Mutating an antibody Fv against a Geomonas sulfurtransferase

The site on this Geomonas sulfurtransferase poses a mixed chemical problem: aromatic and aliphatic side chains on helices and a loop lie among lysines and arginines, so a binder must cover a greasy surface while accommodating positive charge. All structures here are computed, and every statement about binding comes from a predicted assessment of the interface rather than a measurement.

Target sequence: MEPKELLERMKRNKGPVIVDVRTGLEFRRGHICGAHHAPTWKIFLGLAKLPADRGTELVVTCEHGPRAQITQKILHSRGYHNVTLLSGHMAGWRRSGMPVVK

Starting Fv: VH: EVQLVESGGGLVKPGGSLKLSCAASGFTFSKSAMSWVRQSPEKRLEWVATIIQAIGEIYYPDSVKGRFTISRDNAKNTLYLQMSSLRSDDTAIYYCTRIKRGAAGASYWGQGTILTVSS VL: DIVVTQSPKFMSTSAGDRVSITCKARQDIDDLLNWYQQKPGQSPKLLIYRASNRHTGVPDRFTGSGSGTDFTLTISSVQSEDVADYFCQQVLDPETTFGAGTKLELK

Predicted structure:
Amino acid sequence: MEPKELLERMKRNKGPVIVDVRTGLEFRRGHICGAHHAPTWKIFLGLAKLPADRGTELVVTCEHGPRAQITQKILHSRGYHNVTLLSGHMAGWRRSGMPVVK
Amino acid sequence: EVQLVESGGGLVKPGGSLKLSCAASGFTFSKSAMSWVRQSPEKRLEWVATIIQAIGEIYYPDSVKGRFTISRDNAKNTLYLQMSSLRSDDTAIYYCTRIKRGAAGASYWGQGTILTVSS
Amino acid sequence: DIVVTQSPKFMSTSAGDRVSITCKARQDIDDLLNWYQQKPGQSPKLLIYRASNRHTGVPDRFTGSGSGTDFTLTISSVQSEDVADYFCQQVLDPETTFGAGTKLELK
Repeated sequence: MEPKELLERMKRNKGPVIVDVRTGLEFRRGHICGAHHAPTWKIFLGLAKLPADRGTELVVTCEHGPRAQITQKILHSRGYHNVTLLSGHMAGWRRSGMPVVK
Repeated sequence: EVQLVESGGGLVKPGGSLKLSCAASGFTFSKSAMSWVRQSPEKRLEWVATIIQAIGEIYYPDSVKGRFTISRDNAKNTLYLQMSSLRSDDTAIYYCTRIKRGAAGASYWGQGTILTVSS
Repeated sequence: DIVVTQSPKFMSTSAGDRVSITCKARQDIDDLLNWYQQKPGQSPKLLIYRASNRHTGVPDRFTGSGSGTDFTLTISSVQSEDVADYFCQQVLDPETTFGAGTKLELK
């Protein structure tokens, strides 16, 4: 999902659930408004609070891609079939001048 | 049936080294998060290492960081704990554990192997 | 490290009594607290996970409750086989910690 598409959908209250799999420190330094913080290890161990509806649209982001790719595979194996990645992740989000909150 | 069988404990002098093994069976070892937990003579439980190979993560508490190394051999279904620079306060029963999804807690424990560090 | 403080250290009770063991975390850990039972001469066994979920095979008399910082394990009617040490464990971080334990005895 492209950053501009995500931002536009969020402004219309039609956005997906945004899942940020970065560390707590990375998240506190700046994240997408409304993003759900769920580090990859919490998702792997089943400790993350994810939607009960496995059809919920999820957009997964990390800083550069690798953690998000692993997480997408984990979520797919657990019945979350509507999972996409944020193109360019948080590095791309900032590079595109998109807004962040703390 | 899940089985975890620890071995390699013994008597070691301070400053010494020892490697513990844990033979695992009855589950997909390569996909499981595994840990070591020790219990002191005073019965206090202390977590000492976790390996989550599927996401490439290994964790240690400060009390053992730099002295202990957790590793695994998926071909042999075996978990290891290499311990060095041993101290008297490392004396404990060492348990191999399998981490439960949904809990991050140890749902299966071996019988334990005893390490005694004494002069 | 997230410290969890367990109380009481010792509990002496009669069969059939209701007992409660508490675990307090120094910070909000949501529901990420587990309870273990260790009978004499045995390895610990998972009893309750995520504050209130009974592990497979755990009798209904064991109930976990709480969230945030304050957690309770309750045994509604103590049986002789419940003589054990009980430990809580926080799992908010991968660097997990245990409480100091509670020894339950029968009079």

Residues are numbered sequentially along each chain, not by an antibody scheme. Each step mutates the parent, the best design up to that point.

The first step, heavy-chain A54→Q/light-chain P94→I, is predicted to improve binding. Position 54 in CDR-H2 still packs against target F44, and position 94 in CDR-L3 against target W41, while light-chain L92 gains a backbone hydrogen bond to target K42. The larger side chains may cover the aromatic rings more fully, though their contributions cannot be separated. Both are carried forward.

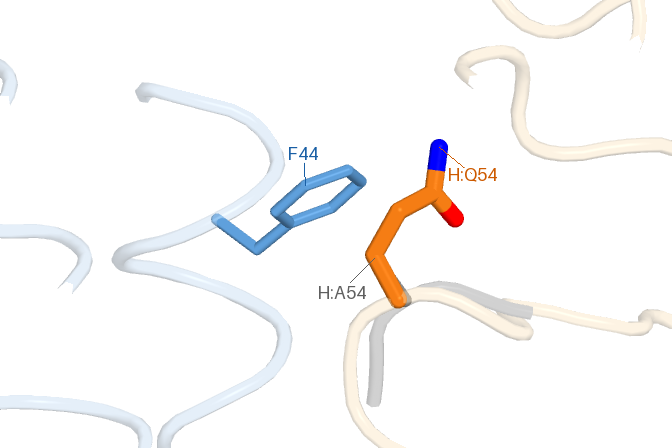
Heavy-chain A54→Q beside target F44, with the old side chain gray, the new one orange and target residues blue. Each close-up shows one of several predicted models, with close polar atoms joined by dashes; the text counts only contacts that most of the models share.

Light-chain D30→S/L92→E outperforms the parent in silico. Serine in CDR-L1 gives up the salt bridge to target K49, while glutamate in CDR-L3 keeps the backbone hydrogen bond to target K42 and adds a salt bridge to it. An acid thus seems more useful opposite K42 than opposite K49. This variant becomes the parent.

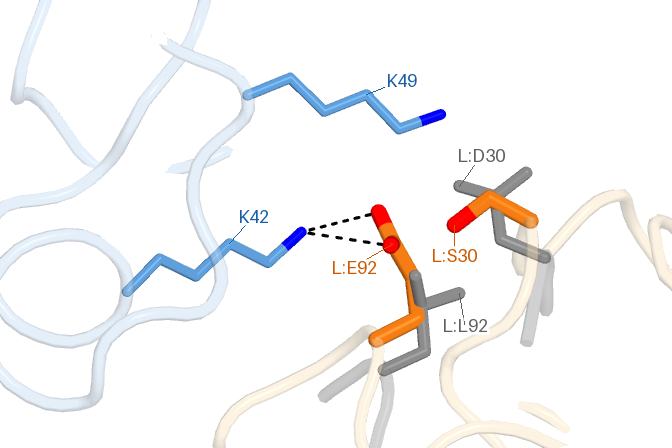
Light-chain D30→S/L92→E with target K42 and K49.

Heavy-chain S32→A/light-chain D93→R is predicted to be harmless but no improvement, and the parent stays. Position 32 in CDR-H1 has no stable contact in either form. The aspartate only grazes target W41, and its replacement lies near the like charge of target R28 at no evident net cost.

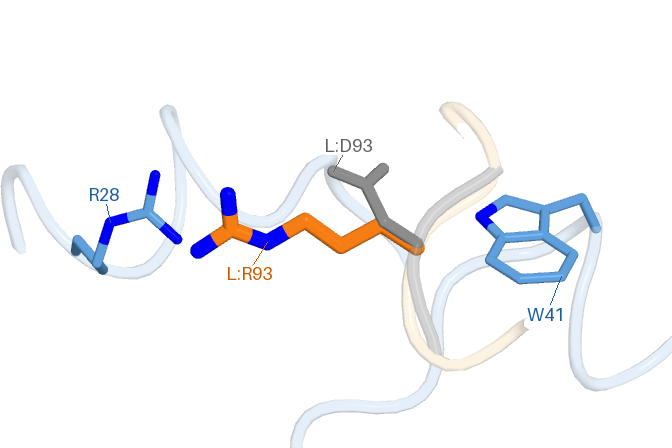
Light-chain D93→R with target R28 and W41.

Heavy-chain G102→L/light-chain E92→T is computed to be strongly unfavorable and is dropped. Leucine in CDR-H3 preserves the backbone-to-backbone hydrogen bond with target L45 and adds packing on target G46, and heavy-chain R101 gains a hydrogen bond to the backbone of target F44. Threonine, however, loses both the salt bridge and the hydrogen bond to target K42, a plausible source of the decline.

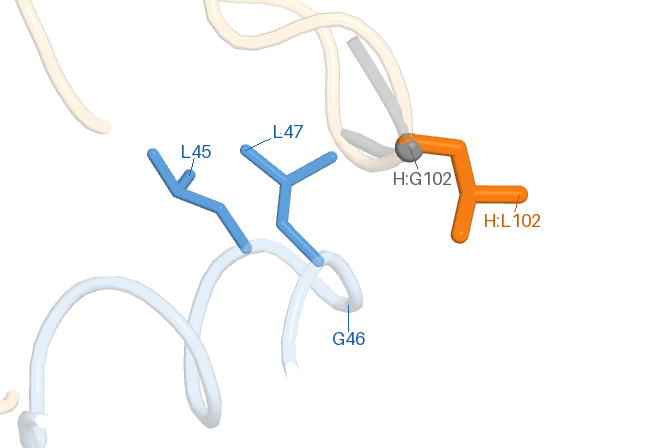
Heavy-chain G102→L with target L45, G46 and L47.

With heavy-chain R101→M/G102→L, predicted binding is about unchanged, so the parent is retained. Arginine packs on target L45 and R78 but brings two positive charges together; methionine avoids this and lies against target F44 and L45. Heavy-chain Y59 gains contact with target W41, while heavy-chain A104 loses target L47. Leucine 102 behaves as before, which points to E92→T as the previous step's liability, unless methionine is masking a cost here.

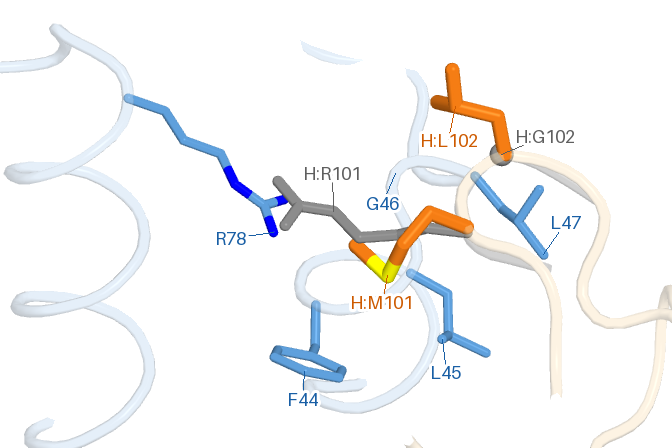
Heavy-chain R101→M/G102→L with target F44, L45, G46, L47 and R78.

Heavy-chain Q54→V/E57→Y/A103→F underperforms by a wide margin in silico and is discarded. Valine still meets target F44, tyrosine packs on target R67 where glutamate only brushed it, and position 103 remains marginal to target L45 and L47. These contacts do not explain the loss.

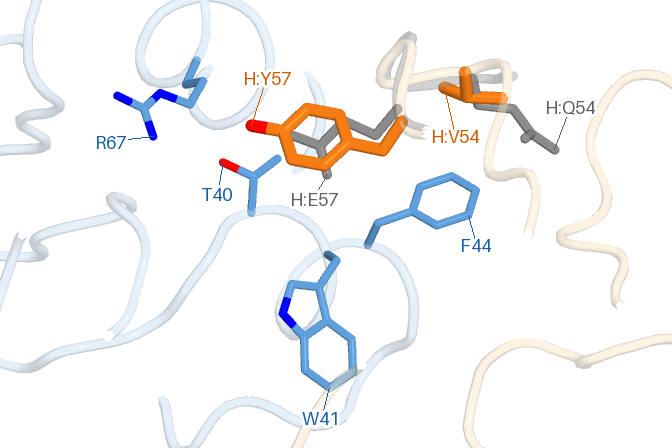
Heavy-chain Q54→V/E57→Y with target T40, W41, F44 and R67.

Heavy-chain I55→M/E57→M is predicted to impair binding. In CDR-H2, I55 packs against target T40, W41, F44 and I70, whereas methionine there holds no consistent contact, and heavy-chain Q54 also loses F44. New packing by M57 on T40 and W41, and by heavy-chain I52 on W41, apparently fails to compensate. A branched side chain may fill this patch better than a flexible one. The parent stands.

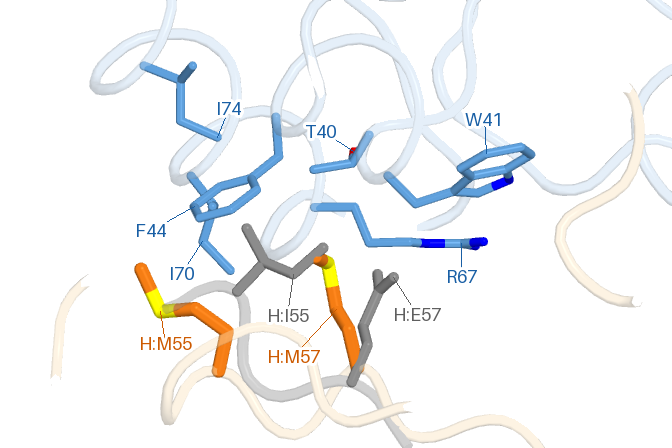
Heavy-chain I55→M/E57→M with target T40, W41, F44, R67, I70 and I74.

The next step, heavy-chain R101→I/A104→G/light-chain H55→Y, is predicted to be helpful. Isoleucine removes the positive charge beside target R78, although it touches the target only lightly, and glycine gives up most of the packing on target L47. Elsewhere, heavy-chain I52 gains target L45 and light-chain V91 gains L47. Light-chain position 55, in CDR-L2, makes no lasting contact before or after. Less repulsion and closer seating could explain the gain, but no mutation is isolated. All three enter the parent.

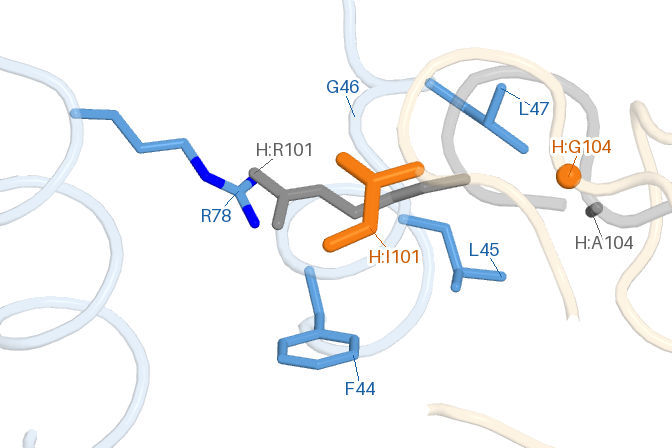
Heavy-chain R101→I/A104→G with target F44, L45, G46, L47 and R78.

Heavy-chain I55→F/E57→D is computed to be unfavorable and is not kept. Phenylalanine retains target T40, F44 and I70 and reaches R67 and I74, but loses W41. Aspartate hydrogen-bonds to target T40, and heavy-chain A33 and I52 pick up F44 and W41, respectively. The added contacts leave the decline unexplained, though the ring may fit less well than isoleucine.

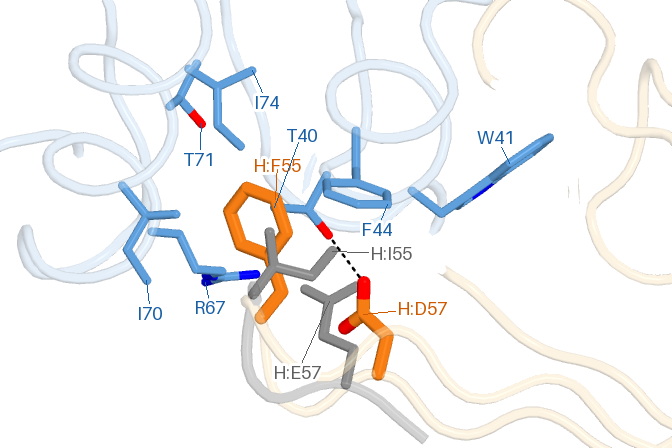
Heavy-chain I55→F/E57→D with target T40, W41, F44, R67, I70, T71 and I74.

Heavy-chain I55→K/G104→L is predicted to be very harmful and is set aside. The complex cannot be modelled with confidence, so the new contacts are unknown. Lysine would put a charge into the largely nonpolar patch that I55 occupies, and leucine might crowd target L45 and L47.

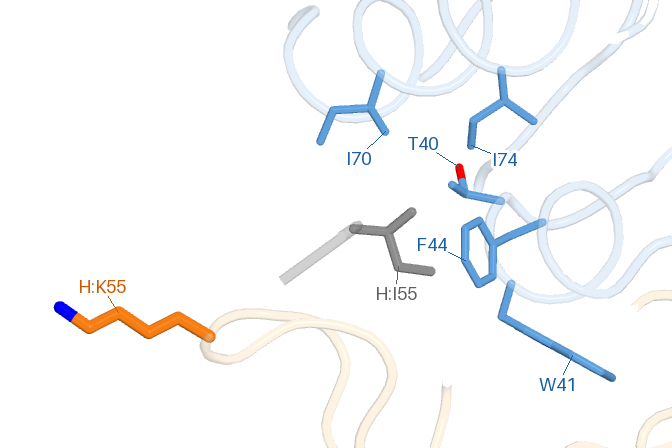
Heavy-chain I55→K, laid onto the parent's pose, with target T40, W41, F44, I70 and I74.

Heavy-chain Q54→V/I101→R/light-chain V91→T underperforms in silico, leaving the parent in place. Valine 54 keeps target F44. Arginine regains its packing on target L45 and R78 along with the like-charge approach, the more polar threonine loosens from target L47, and heavy-chain I52 loses L45. Renewed repulsion and poorer coverage of the leucines are both plausible causes.

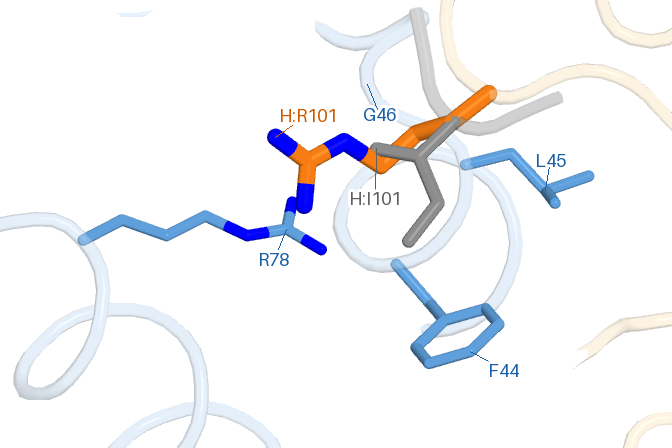
Heavy-chain I101→R with target F44, L45, G46 and R78.

Heavy-chain I55→Y/Y59→R is predicted to impair binding and is not adopted. Tyrosine 55 keeps only target I70 from the isoleucine's patch, and arginine 59 loses the former ring's packing on target W41. Both CDR-H2 positions thus release the tryptophan, which probably contributes.

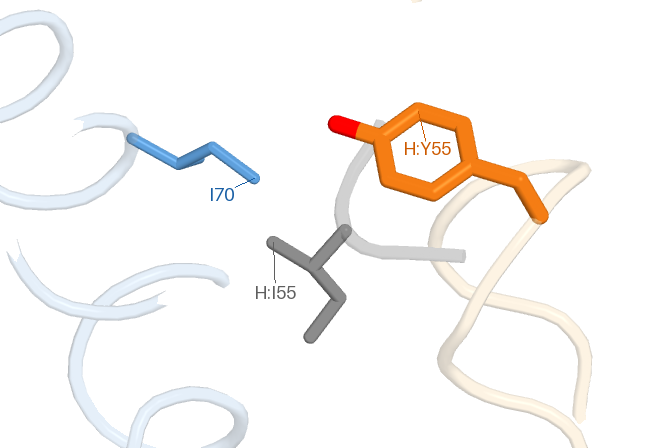
Heavy-chain I55→Y with target I70, the old binder laid onto the new pose.

For heavy-chain Q54→N/I101→V/G104→D, the computed effect is severely unfavorable, and the parent is kept. No reliable binding geometry emerges. Positions 54 and 101 are only shortened, whereas aspartate introduces a charge near target L45 and L47, making it a reasonable but unproven suspect.

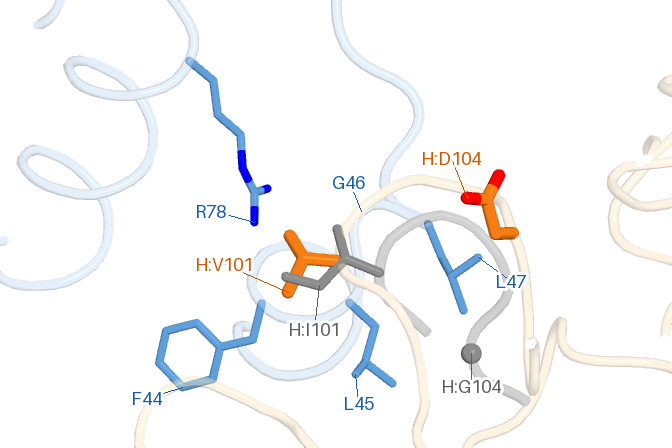
Heavy-chain I101→V/G104→D with target F44, L45, G46, L47 and R78.

Heavy-chain Y59→W/A103→P performs on a par with the parent in silico and does not replace it. Tryptophan packs on target W41 as tyrosine does, suggesting that either ring serves. Proline stays at the fringe of target L47, which light-chain R50 now contacts.

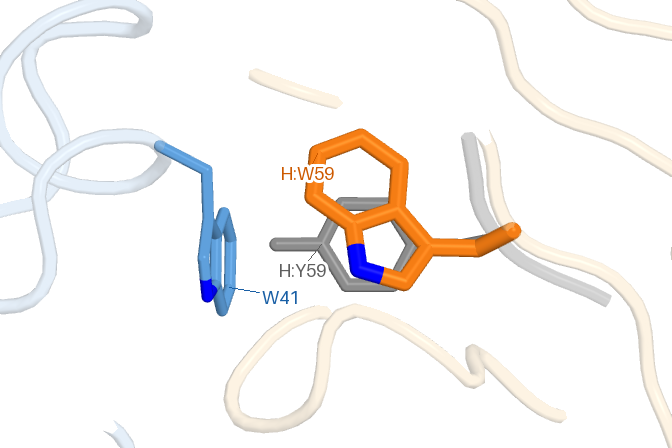
Heavy-chain Y59→W with target W41.

Heavy-chain A33→I/light-chain S30→F/L32→K is predicted to be harmful and goes no further. Isoleucine in CDR-H1 reaches target L45, but heavy-chain I52 and I99 lose it. Phenylalanine only skims target K49, and lysine keeps the packing on target L47 while adding charge to a basic neighborhood. Light-chain E92 also loses its backbone hydrogen bond to target K42. These changes seem to outweigh new contacts by heavy-chain I52 and E57 and light-chain R50.

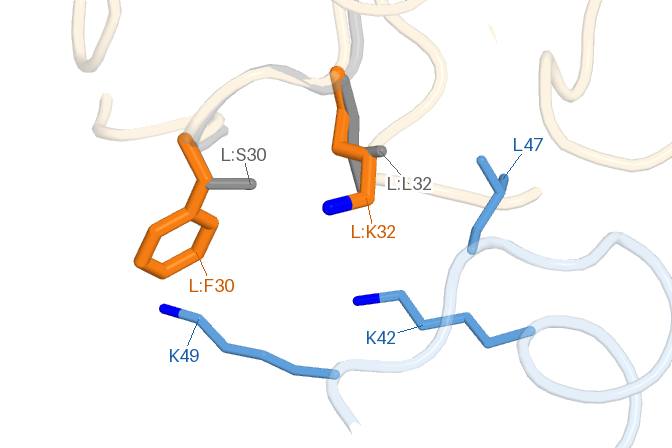
Light-chain S30→F/L32→K with target K42, L47 and K49.

Heavy-chain S32→A/Q54→P is computed to be neutral, so the parent is unchanged. Position 32 again stays off the target, and heavy-chain I52 trades target L45 for W41. Proline still packs on target F44, suggesting that the glutamine amide is dispensable.

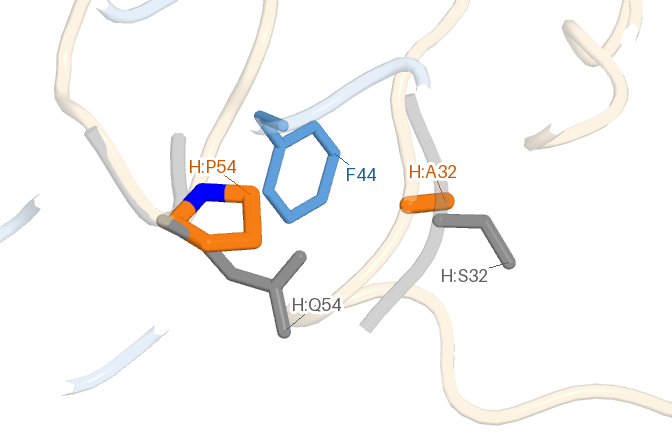
Heavy-chain S32→A/Q54→P with target F44.

The best design overall comes from the eighth step and combines heavy-chain A54→Q/R101→I/A104→G with light-chain D30→S/H55→Y/L92→E/P94→I. It far outperforms the starting Fv in silico, and its interface is predicted with confidence.

Final Fv: VH: EVQLVESGGGLVKPGGSLKLSCAASGFTFSKSAMSWVRQSPEKRLEWVATIIQQIGEIYYPDSVKGRFTISRDNAKNTLYLQMSSLRSDDTAIYYCTRIKIGAGGASYWGQGTILTVSS VL: DIVVTQSPKFMSTSAGDRVSITCKARQDISDLLNWYQQKPGQSPKLLIYRASNRYTGVPDRFTGSGSGTDFTLTISSVQSEDVADYFCQQVEDIETTFGAGTKLELK

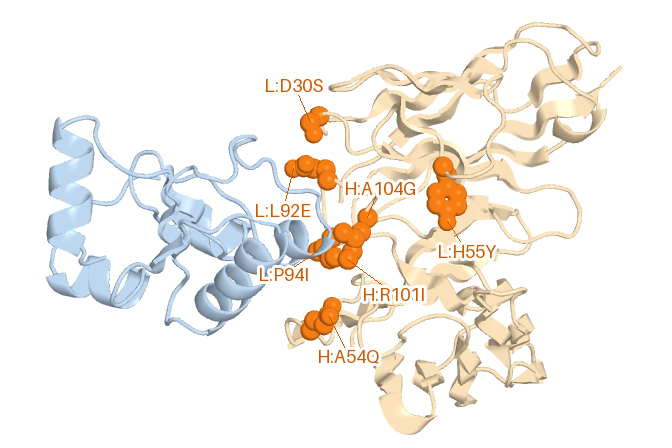
The final complex, with the target pale blue, the binder pale orange and side chains that differ from the start as orange spheres.

The predictions favor mostly nonpolar coverage of target W41, F44, L45 and L47. Heavy-chain I55 spans target T40, W41, F44 and I70, and every variant replacing it fares worse, although each carries another mutation. W41 also takes an aromatic ring at heavy-chain 59 and isoleucine at light-chain 94, and F44 accepts glutamine or proline at heavy-chain 54. Aliphatic side chains cover the target's leucines: heavy-chain I52 and I99 on L45, and light-chain L32 and V91 on L47. The favored polar anchors are light-chain E92, paired with target K42, and the backbone hydrogen bond from heavy-chain 102 to target L45.

With the caveat that mutations always come in groups, the predictions favor an uncharged residue at heavy-chain 101, beside target R78, and a small one at heavy-chain 104. They argue against removing the acid opposite target K42, placing charges on the hydrophobic patch, or adding bulk merely to make more contacts.